# Fitting a nanobody to an RNase H-like domain

The target is a reverse transcriptase RNase H-like domain-containing protein from the myrtle rust fungus, Austropuccinia psidii MF-1. The sequence here may represent just one domain.

Target sequence: MPDFKLPFKLYIDSTGDGVGAALHQVQIINDKPVEGPICFISRQIKPTEARYGASQMECLCLVWDLEELNYLLEGCAFEVITDCTTVESLLNMKTPNRHILRWQIAIQEYRGNMSIVHKNGNIHKKCRWNEHIDITK

The site spans strands that include target residues P37 to Q44 and D13, loop residues P2 and D17, and a helical stretch from E67 to L72. The binder is a 119-residue nanobody with three binding loops, CDR1 to CDR3. Both chains are numbered sequentially.

Starting nanobody: QVQLQESGGGLVQAGGSLRLSCAASGSTSGIRDMGWYRQAPGKLRELVAAIDSTGFTKYADSVKGRFTISRDNAKNTVYLQMNSLKAEDTAVYYCNALRRPNGVLDFYWGQGTQVTVSS

Folding the sequences together gives this model.
């Protein structure tokens, strides 16, 4: 079902209860792009993770999703679709604390093939870190 | 190799209920997650609900409070109780399973079962 020569879309989602992702791929069927699901993963958050704010929880989510899906995503291009625009700012922070630094290191192998895209394309005032991220093929 | 068999679909009036079942057979050791996707005509296949081997559940926002996923690990069977059905719930419902037998993730799809909600 997946074509490892084509890019993936990774829809990440975090809540106060858990983290997870839906992995999709756009394939060319009869000369038309068709987006279809590949799999879904999730887990309950740990007690030590319950203290994270929304942006930190989304970063945790991304890191865990990449670790779980490494066999599928390794060496492949993919977009991360998120509804929290500050996650990219935390992952690019120049003076990170220990937790953020660990997350930055954990995603380093994917940076050349990963792009982060805002789900709605809109800037929400409560997530004031977002720059508009162009969705390009 | 894992085979997934859905059952329980059909025609129902709005406000009614249906219960879907999906039984996994074959090499079922290592199944982690089971769940339900749905696809309406002209729409993308979307996640409806998922449940892992510990009982942790995830629901699409559109079905929260109306649908309940449950699992019988001994039978490798997942159920979807669908209450207060709406016309927009009309779709083919597909069972999905994730298996990790040796640390490598495998995923499987059922053939699908039609759910039609008449108004």
């Amino acid at each position: 079902m997946p074509d490892f020569k084509l890019p993936f879309k990774l829809y990440i989602d975090s809540t106060g209860d858990g983290v997870g992702a839906a992995l999709h791929q756009v394939q060319i069927i009869n000369d038309k792009p068709v987006e279809g699901p590949i799999c879904f993963i999730s887990r309950q958050i740990k007690p030590t993770e319950a203290r994270y704010g929304a942006s930190q929880m989304e970063c945790l989510c991304l890191v865990w999703d990449l670790e779980e899906l490494n066999y599928l995503l390794e060496g492949c291009a993919f977009e991360v679709i998120t509804d929290c625009t500050t996650v990219e700012s935390l992952l690019n922070m120049k003076t990170p604390n220990r937790h953020i630094l660990r997350w930055q290191i954990a995603i380093q192998e994917y940076r050349g093939n990963m792009s982060i895209v805002h789900k709605n394309g809109n800037i929400h005032k409560k997530c004031r870190w977002n720059e508009h991220i162009d969705i390009t093929k | 190799q894992v085979q997934l068999q859905e059952s329980g679909g059909g025609l129902v009036q709005a406000g009614g209920s249906l219960r879907l079942s999906c039984a996994a057979s074959g090499s079922t050791s290592g199944i982690r997650d089971m769940g339900w996707y749905r696809q309406a005509p002209g729409k993308l296949r979307e996640l409806v609900a998922a449940i892992d081997s510990t009982g942790f559940t995830k629901y699409a926002d559109s079905v929260k409070g109306r649908f309940t996923i449950s699992r019988d690990n001994a039978k490798n069977t997942v159920y979807l109780q669908m209450n207060s059905l709406k016309a927009e719930d009309t779709a083919v419902y597909y069972c999905n399973a994730l298996r990790r037998p040796n640390g490598v993730l495998d995923f499987y799809w059922g053939q699908g079962t039609q759910v039609t909600v008449s108004s």

Each design changes the best nanobody so far, called the reference, and is compared with it. All structures and binding outcomes are computed rather than measured.

## CDR3 over the target strand

Problem: What happens to binding if we go with L98E?

Solution: Predicted binding gets much weaker. In the reference, the nanobody's L98 rests against target C39, while the glutamate variant has no reliable pose. Burying a charge against a largely nonpolar cysteine is probably costly.

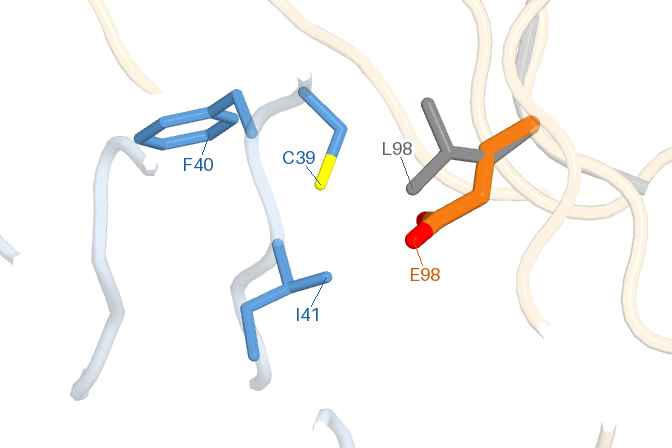
L98E overlaid on the reference pose near target C39, F40 and I41, with the old side chain gray, the new one orange and target residues blue. Throughout, dashed lines are the polar contacts of just the one model drawn; only those that persist from model to model count as bonds in the text.

## CDR1 and CDR2 along the strands

Problem: How does the variant with D33N and D52S compare with the reference in affinity?

Solution: It is predicted to match the reference closely. In CDR1, D33 only grazes the target, whereas N33 meets target I41 and hydrogen-bonds to S42. In CDR2, D52 has no steady partner, and S52 brushes target S42. The pose shifts, bringing the binder's F56 against target G18 and S42. These extra contacts bring no clear benefit, and neither change is kept.

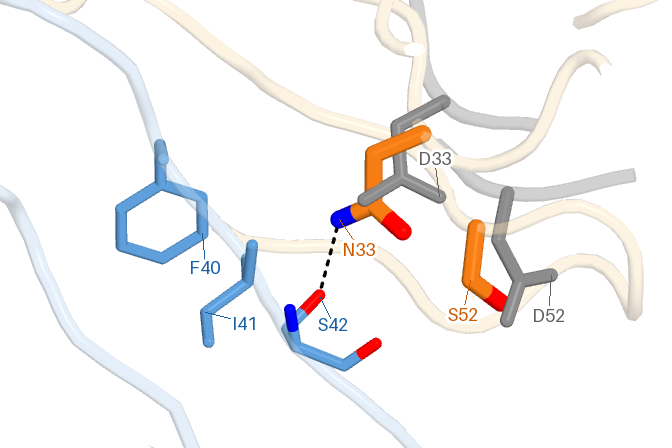
D33N and D52S beside target F40, I41 and S42.

Problem: If we introduce F56Q and K58Q, does binding go down?

Solution: Yes, predicted binding drops sharply. In CDR2, F56 lies against target D17, R43 and Q44, while K58 forms a salt bridge with target D13 and leans on F40. Glutamines supply neither ring nor charge, which may explain why no convincing complex emerges, though the two effects cannot be separated here.

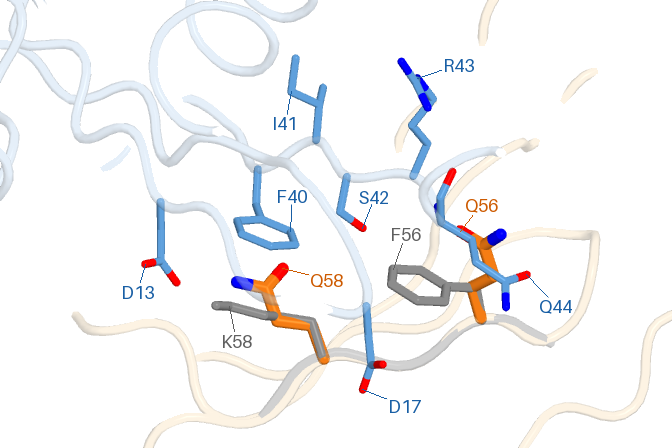
F56Q and K58Q overlaid on the reference pose near target D13, D17, F40, R43 and Q44.

## The hydrophobic patch and its neighbors

Problem: Does pairing L98Y with F107M improve or worsen binding?

Solution: It greatly worsens predicted binding. The binder's L98 touches target C39, and its F107, also in CDR3, nestles among target P2, I38, C39 and L72. Flexible methionine may fill that patch less well than a flat ring, but with two changes and an uncertain pose, neither can take the blame alone.

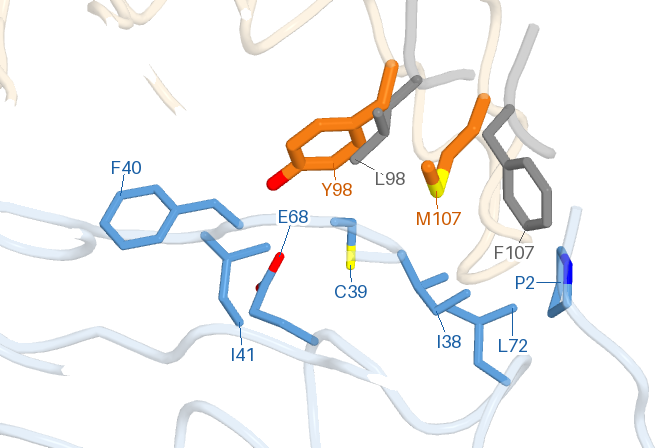
L98Y and F107M among target P2, I38, C39, E68 and L72.

Problem: Does F107D hurt or help binding?

Solution: It hurts badly in the prediction. A short, charged aspartate replaces the ring that covers target P2, I38, C39 and L72, and no dependable pose remains. These nonpolar neighbors probably cannot compensate aspartate for the water it would shed.

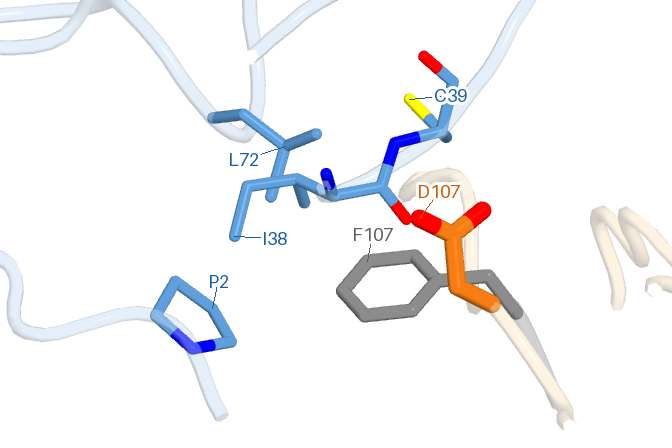
F107D overlaid on the reference pose near target P2, I38, C39 and L72.

Problem: Should the variant with K58I and L98W bind worse than the reference?

Solution: Yes, it is expected to bind far worse. Isoleucine cannot keep lysine's salt bridge to target D13, and tryptophan adds considerable bulk where leucine meets target C39. Either could matter, and the new contacts are unresolved.

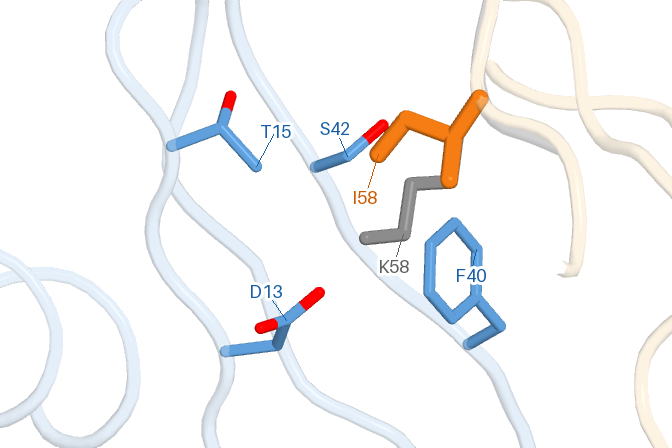
K58I overlaid on the reference pose near target D13, T15, F40 and S42.

Problem: What happens to binding with L105F?

Solution: Predicted binding gets weaker. L105 in CDR3 only skims target C39 and E68, so lost contacts hardly explain the result. A rigid ring may fit the loop poorly, but the variant cannot be placed with confidence.

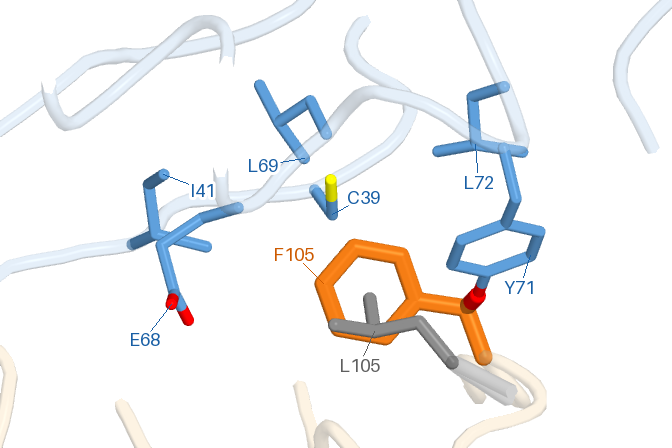
L105F near target C39, E68, L69, Y71 and L72.

Problem: How does L98W alone compare with the reference in affinity?

Solution: Its predicted affinity falls far short. Leucine's contact with target C39 gives way to an ill-defined complex, even with the binder's K58 intact. Tryptophan's fused rings may be the wrong shape for this space.

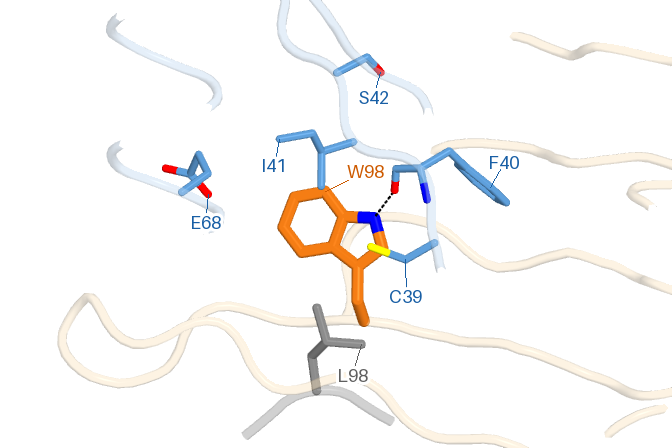
L98W beside target C39, F40, I41, S42 and E68.

Problem: If we introduce F56H, does binding go down?

Solution: Yes, modelled binding drops steeply. Histidine keeps a ring where phenylalanine meets target D17, R43 and Q44, yet yields no trustworthy pose. This surface seems to prefer the larger, less polar ring.

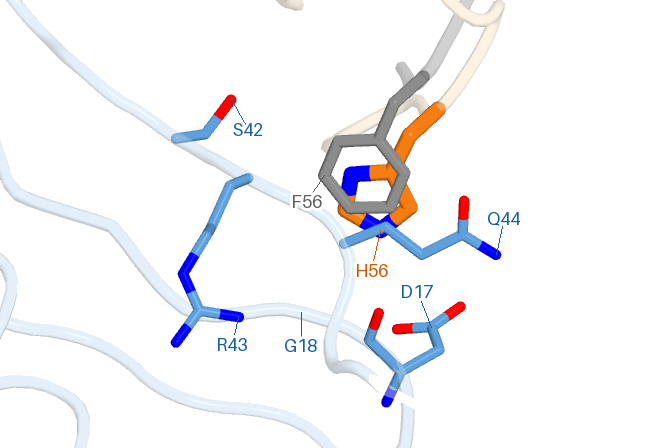
F56H near target D17, G18, S42, R43 and Q44.

Problem: Does L98I improve or worsen binding?

Solution: It worsens predicted binding. Isoleucine matches leucine's size but branches closer to the backbone, which may spoil the fit against target C39. With the pose in doubt, that remains an inference.

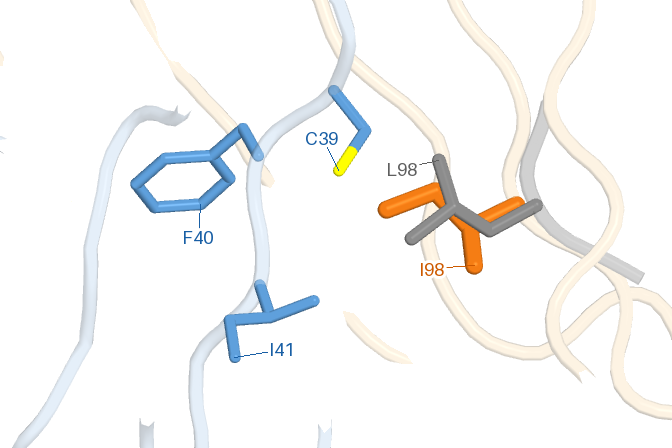
L98I beside target C39, F40 and I41.

Problem: Do D33G and L98W together hurt or help?

Solution: They hurt predicted binding severely. Glycine removes the side chain that grazes target F40, I41 and S42, tryptophan replaces leucine at target C39, and no clear arrangement results. Since L98W does similar damage alone, this says little about glycine.

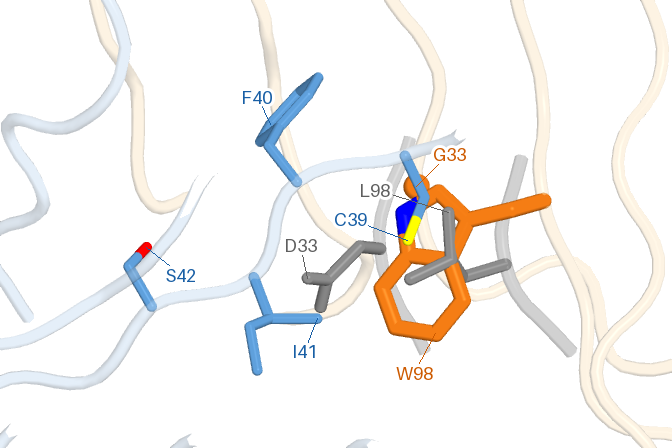
D33G and L98W near target C39, F40, I41 and S42.

Problem: Should the variant with F56N and F107R bind worse than the reference?

Solution: Yes, far worse by prediction. The binder loses one ring against target D17, R43 and Q44 and another against target P2, I38, C39 and L72. Its placement becomes uncertain, plausibly because polar asparagine and charged arginine are poor substitutes for that packing.

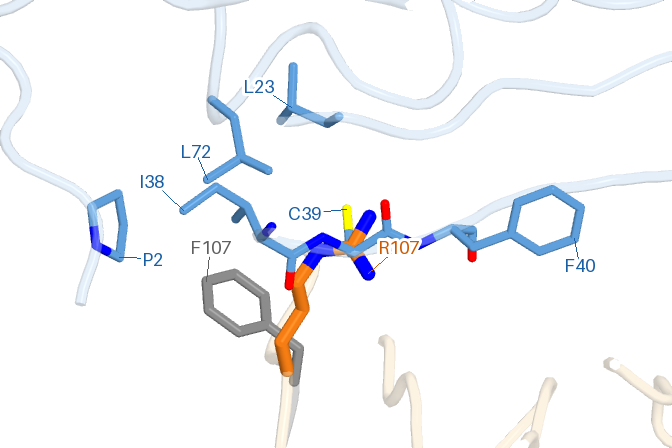
F107R overlaid on the reference pose near target P2, L23, I38, C39 and L72.

## Around the target helix and adjoining strand

Problem: What happens to binding if we go with R32F and L105F?

Solution: Computed binding gets much weaker. R32 in CDR1 forms a salt bridge with target E68, which phenylalanine cannot make, while the binder's L105 lightly touches target C39 and E68. The new pose is unreliable, but the drop exceeds that of L105F alone, suggesting the arginine matters.

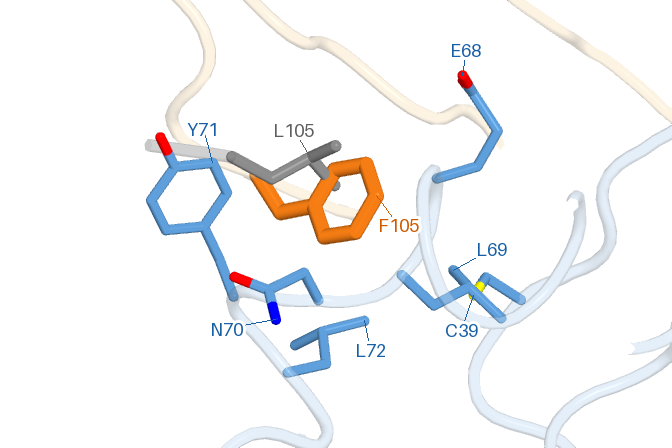
L105F near target C39, E68, L69, N70, Y71 and L72.

Problem: How does P101E compare with the reference in affinity?

Solution: It is predicted to outperform the reference, and takes its place. Neither proline nor glutamate at this CDR3 position steadily touches the target. Elsewhere, the binder's F56 gains target S42, its L105 gains target L69 and Y71, and its F107 loses target C39. Removing proline's backbone constraint may let the loop settle differently, though no direct contact explains the gain.

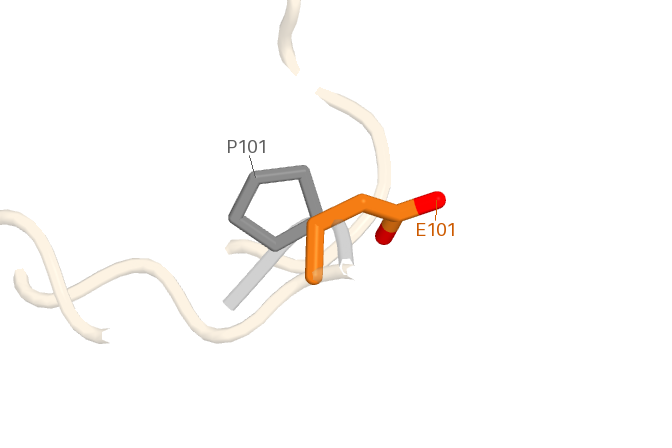
P101E, with no target residue close enough to be drawn.

Problem: If we now introduce D52S and L98Y, does binding go down?

Solution: No, predicted binding goes up greatly, and both changes join P101E in the reference. Where the binder's L98 touches only target C39, Y98 lies against C39, I41 and E68 and hydrogen-bonds to E68. Tyrosine seems suited to this boundary, offering a ring to the strand and a hydroxyl to the helix. The binder's D52 brushes target S42 and R43, and S52 only the former.

Meanwhile, the binder's D33 settles onto target F40 and I41 and hydrogen-bonds to S42. Its R100 loses a salt bridge to target E68, and its V104 and L105 leave target Y71. The contacts point toward tyrosine, but neither change is tested alone, and the earlier loss with L98Y and F107M suggests that context matters.

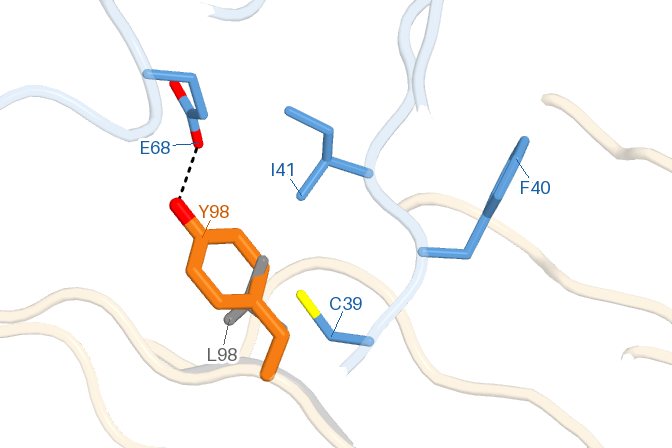
L98Y beside target C39, F40, I41 and E68.

Problem: Does pairing D33T with N102W improve or worsen binding?

Solution: It greatly worsens predicted binding. The binder's D33 now rests on target F40 and I41 and hydrogen-bonds to both backbone and side chain of S42. N102 in CDR3 just grazes target Y71. Threonine may disrupt those bonds, or tryptophan may crowd the loop, but there is no firm pose to tell them apart.

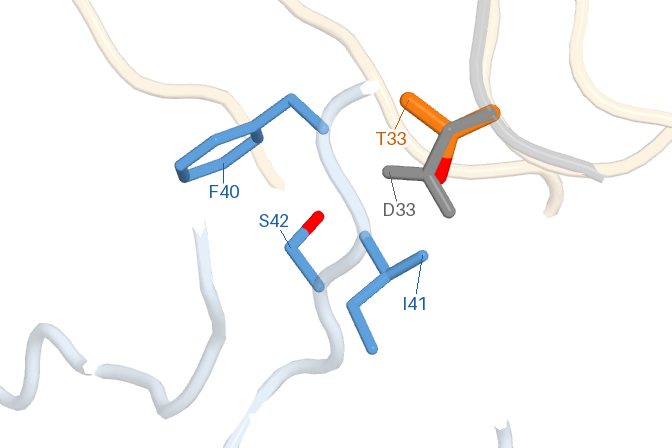
D33T overlaid on the reference pose near target F40, I41 and S42.

Problem: Do G103Y and L105I together hurt or help?

Solution: They help predicted binding, and both are kept. In CDR3, G103 hardly reaches target Y71, whereas Y103 sits against it, plausibly because one aromatic ring suits another. The binder's I105 retains leucine's contact with target L69 but not L72. Its Y98 also gains target L69 and a hydrogen bond to the E68 backbone, and its R100 bonds to the target E67 backbone. The credit belongs to the pair.

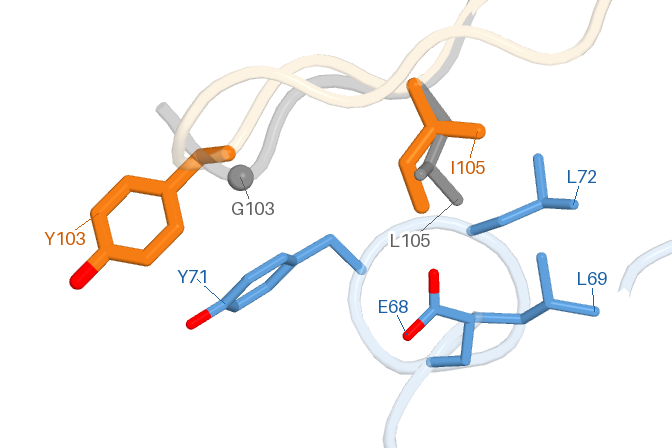
G103Y and L105I near target E68, L69, Y71 and L72.

## The whole interface

The best design carries D52S, L98Y, P101E, G103Y and L105I. It has a confidently modelled interface and is predicted to bind far better than the start.

Final nanobody: QVQLQESGGGLVQAGGSLRLSCAASGSTSGIRDMGWYRQAPGKLRELVAAISSTGFTKYADSVKGRFTISRDNAKNTVYLQMNSLKAEDTAVYYCNAYRRENYVIDFYWGQGTQVTVSS

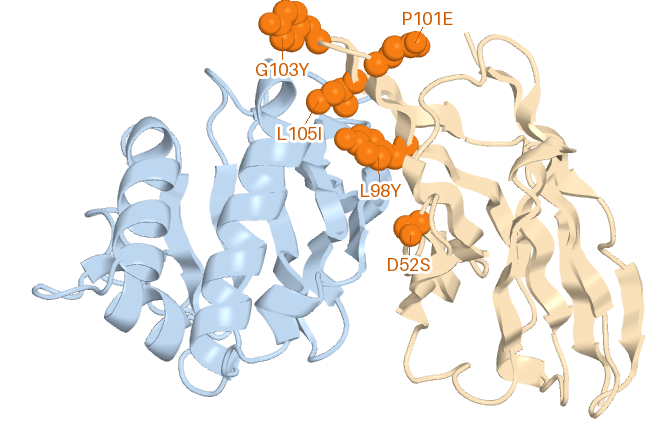
The final complex, with the target pale blue, the binder pale orange and changed side chains as orange spheres.

Along the target's strands, the predictions favor phenylalanine at binder position 107 for the patch around target I38 and C39, and at 56 beside target R43 and Q44. They also favor keeping the binder's K58 opposite target D13 and its D33 bonded to target S42, though the evidence for both comes from paired changes. The binder's untested framework residues Y37, R45, L47 and W109 cover target P37, I38 and F40.

At the helix, the predictions favor the binder's R32 for its salt bridge to target E68, and its Y98, accompanied by S52, spanning strand and helix. They prefer glutamate to proline at 101, and the pair Y103 and I105 against target Y71 and L69.

They disfavor charge at binder positions 98 and 107, tryptophan or isoleucine at 98, smaller polar side chains at 56, and phenylalanine at 105.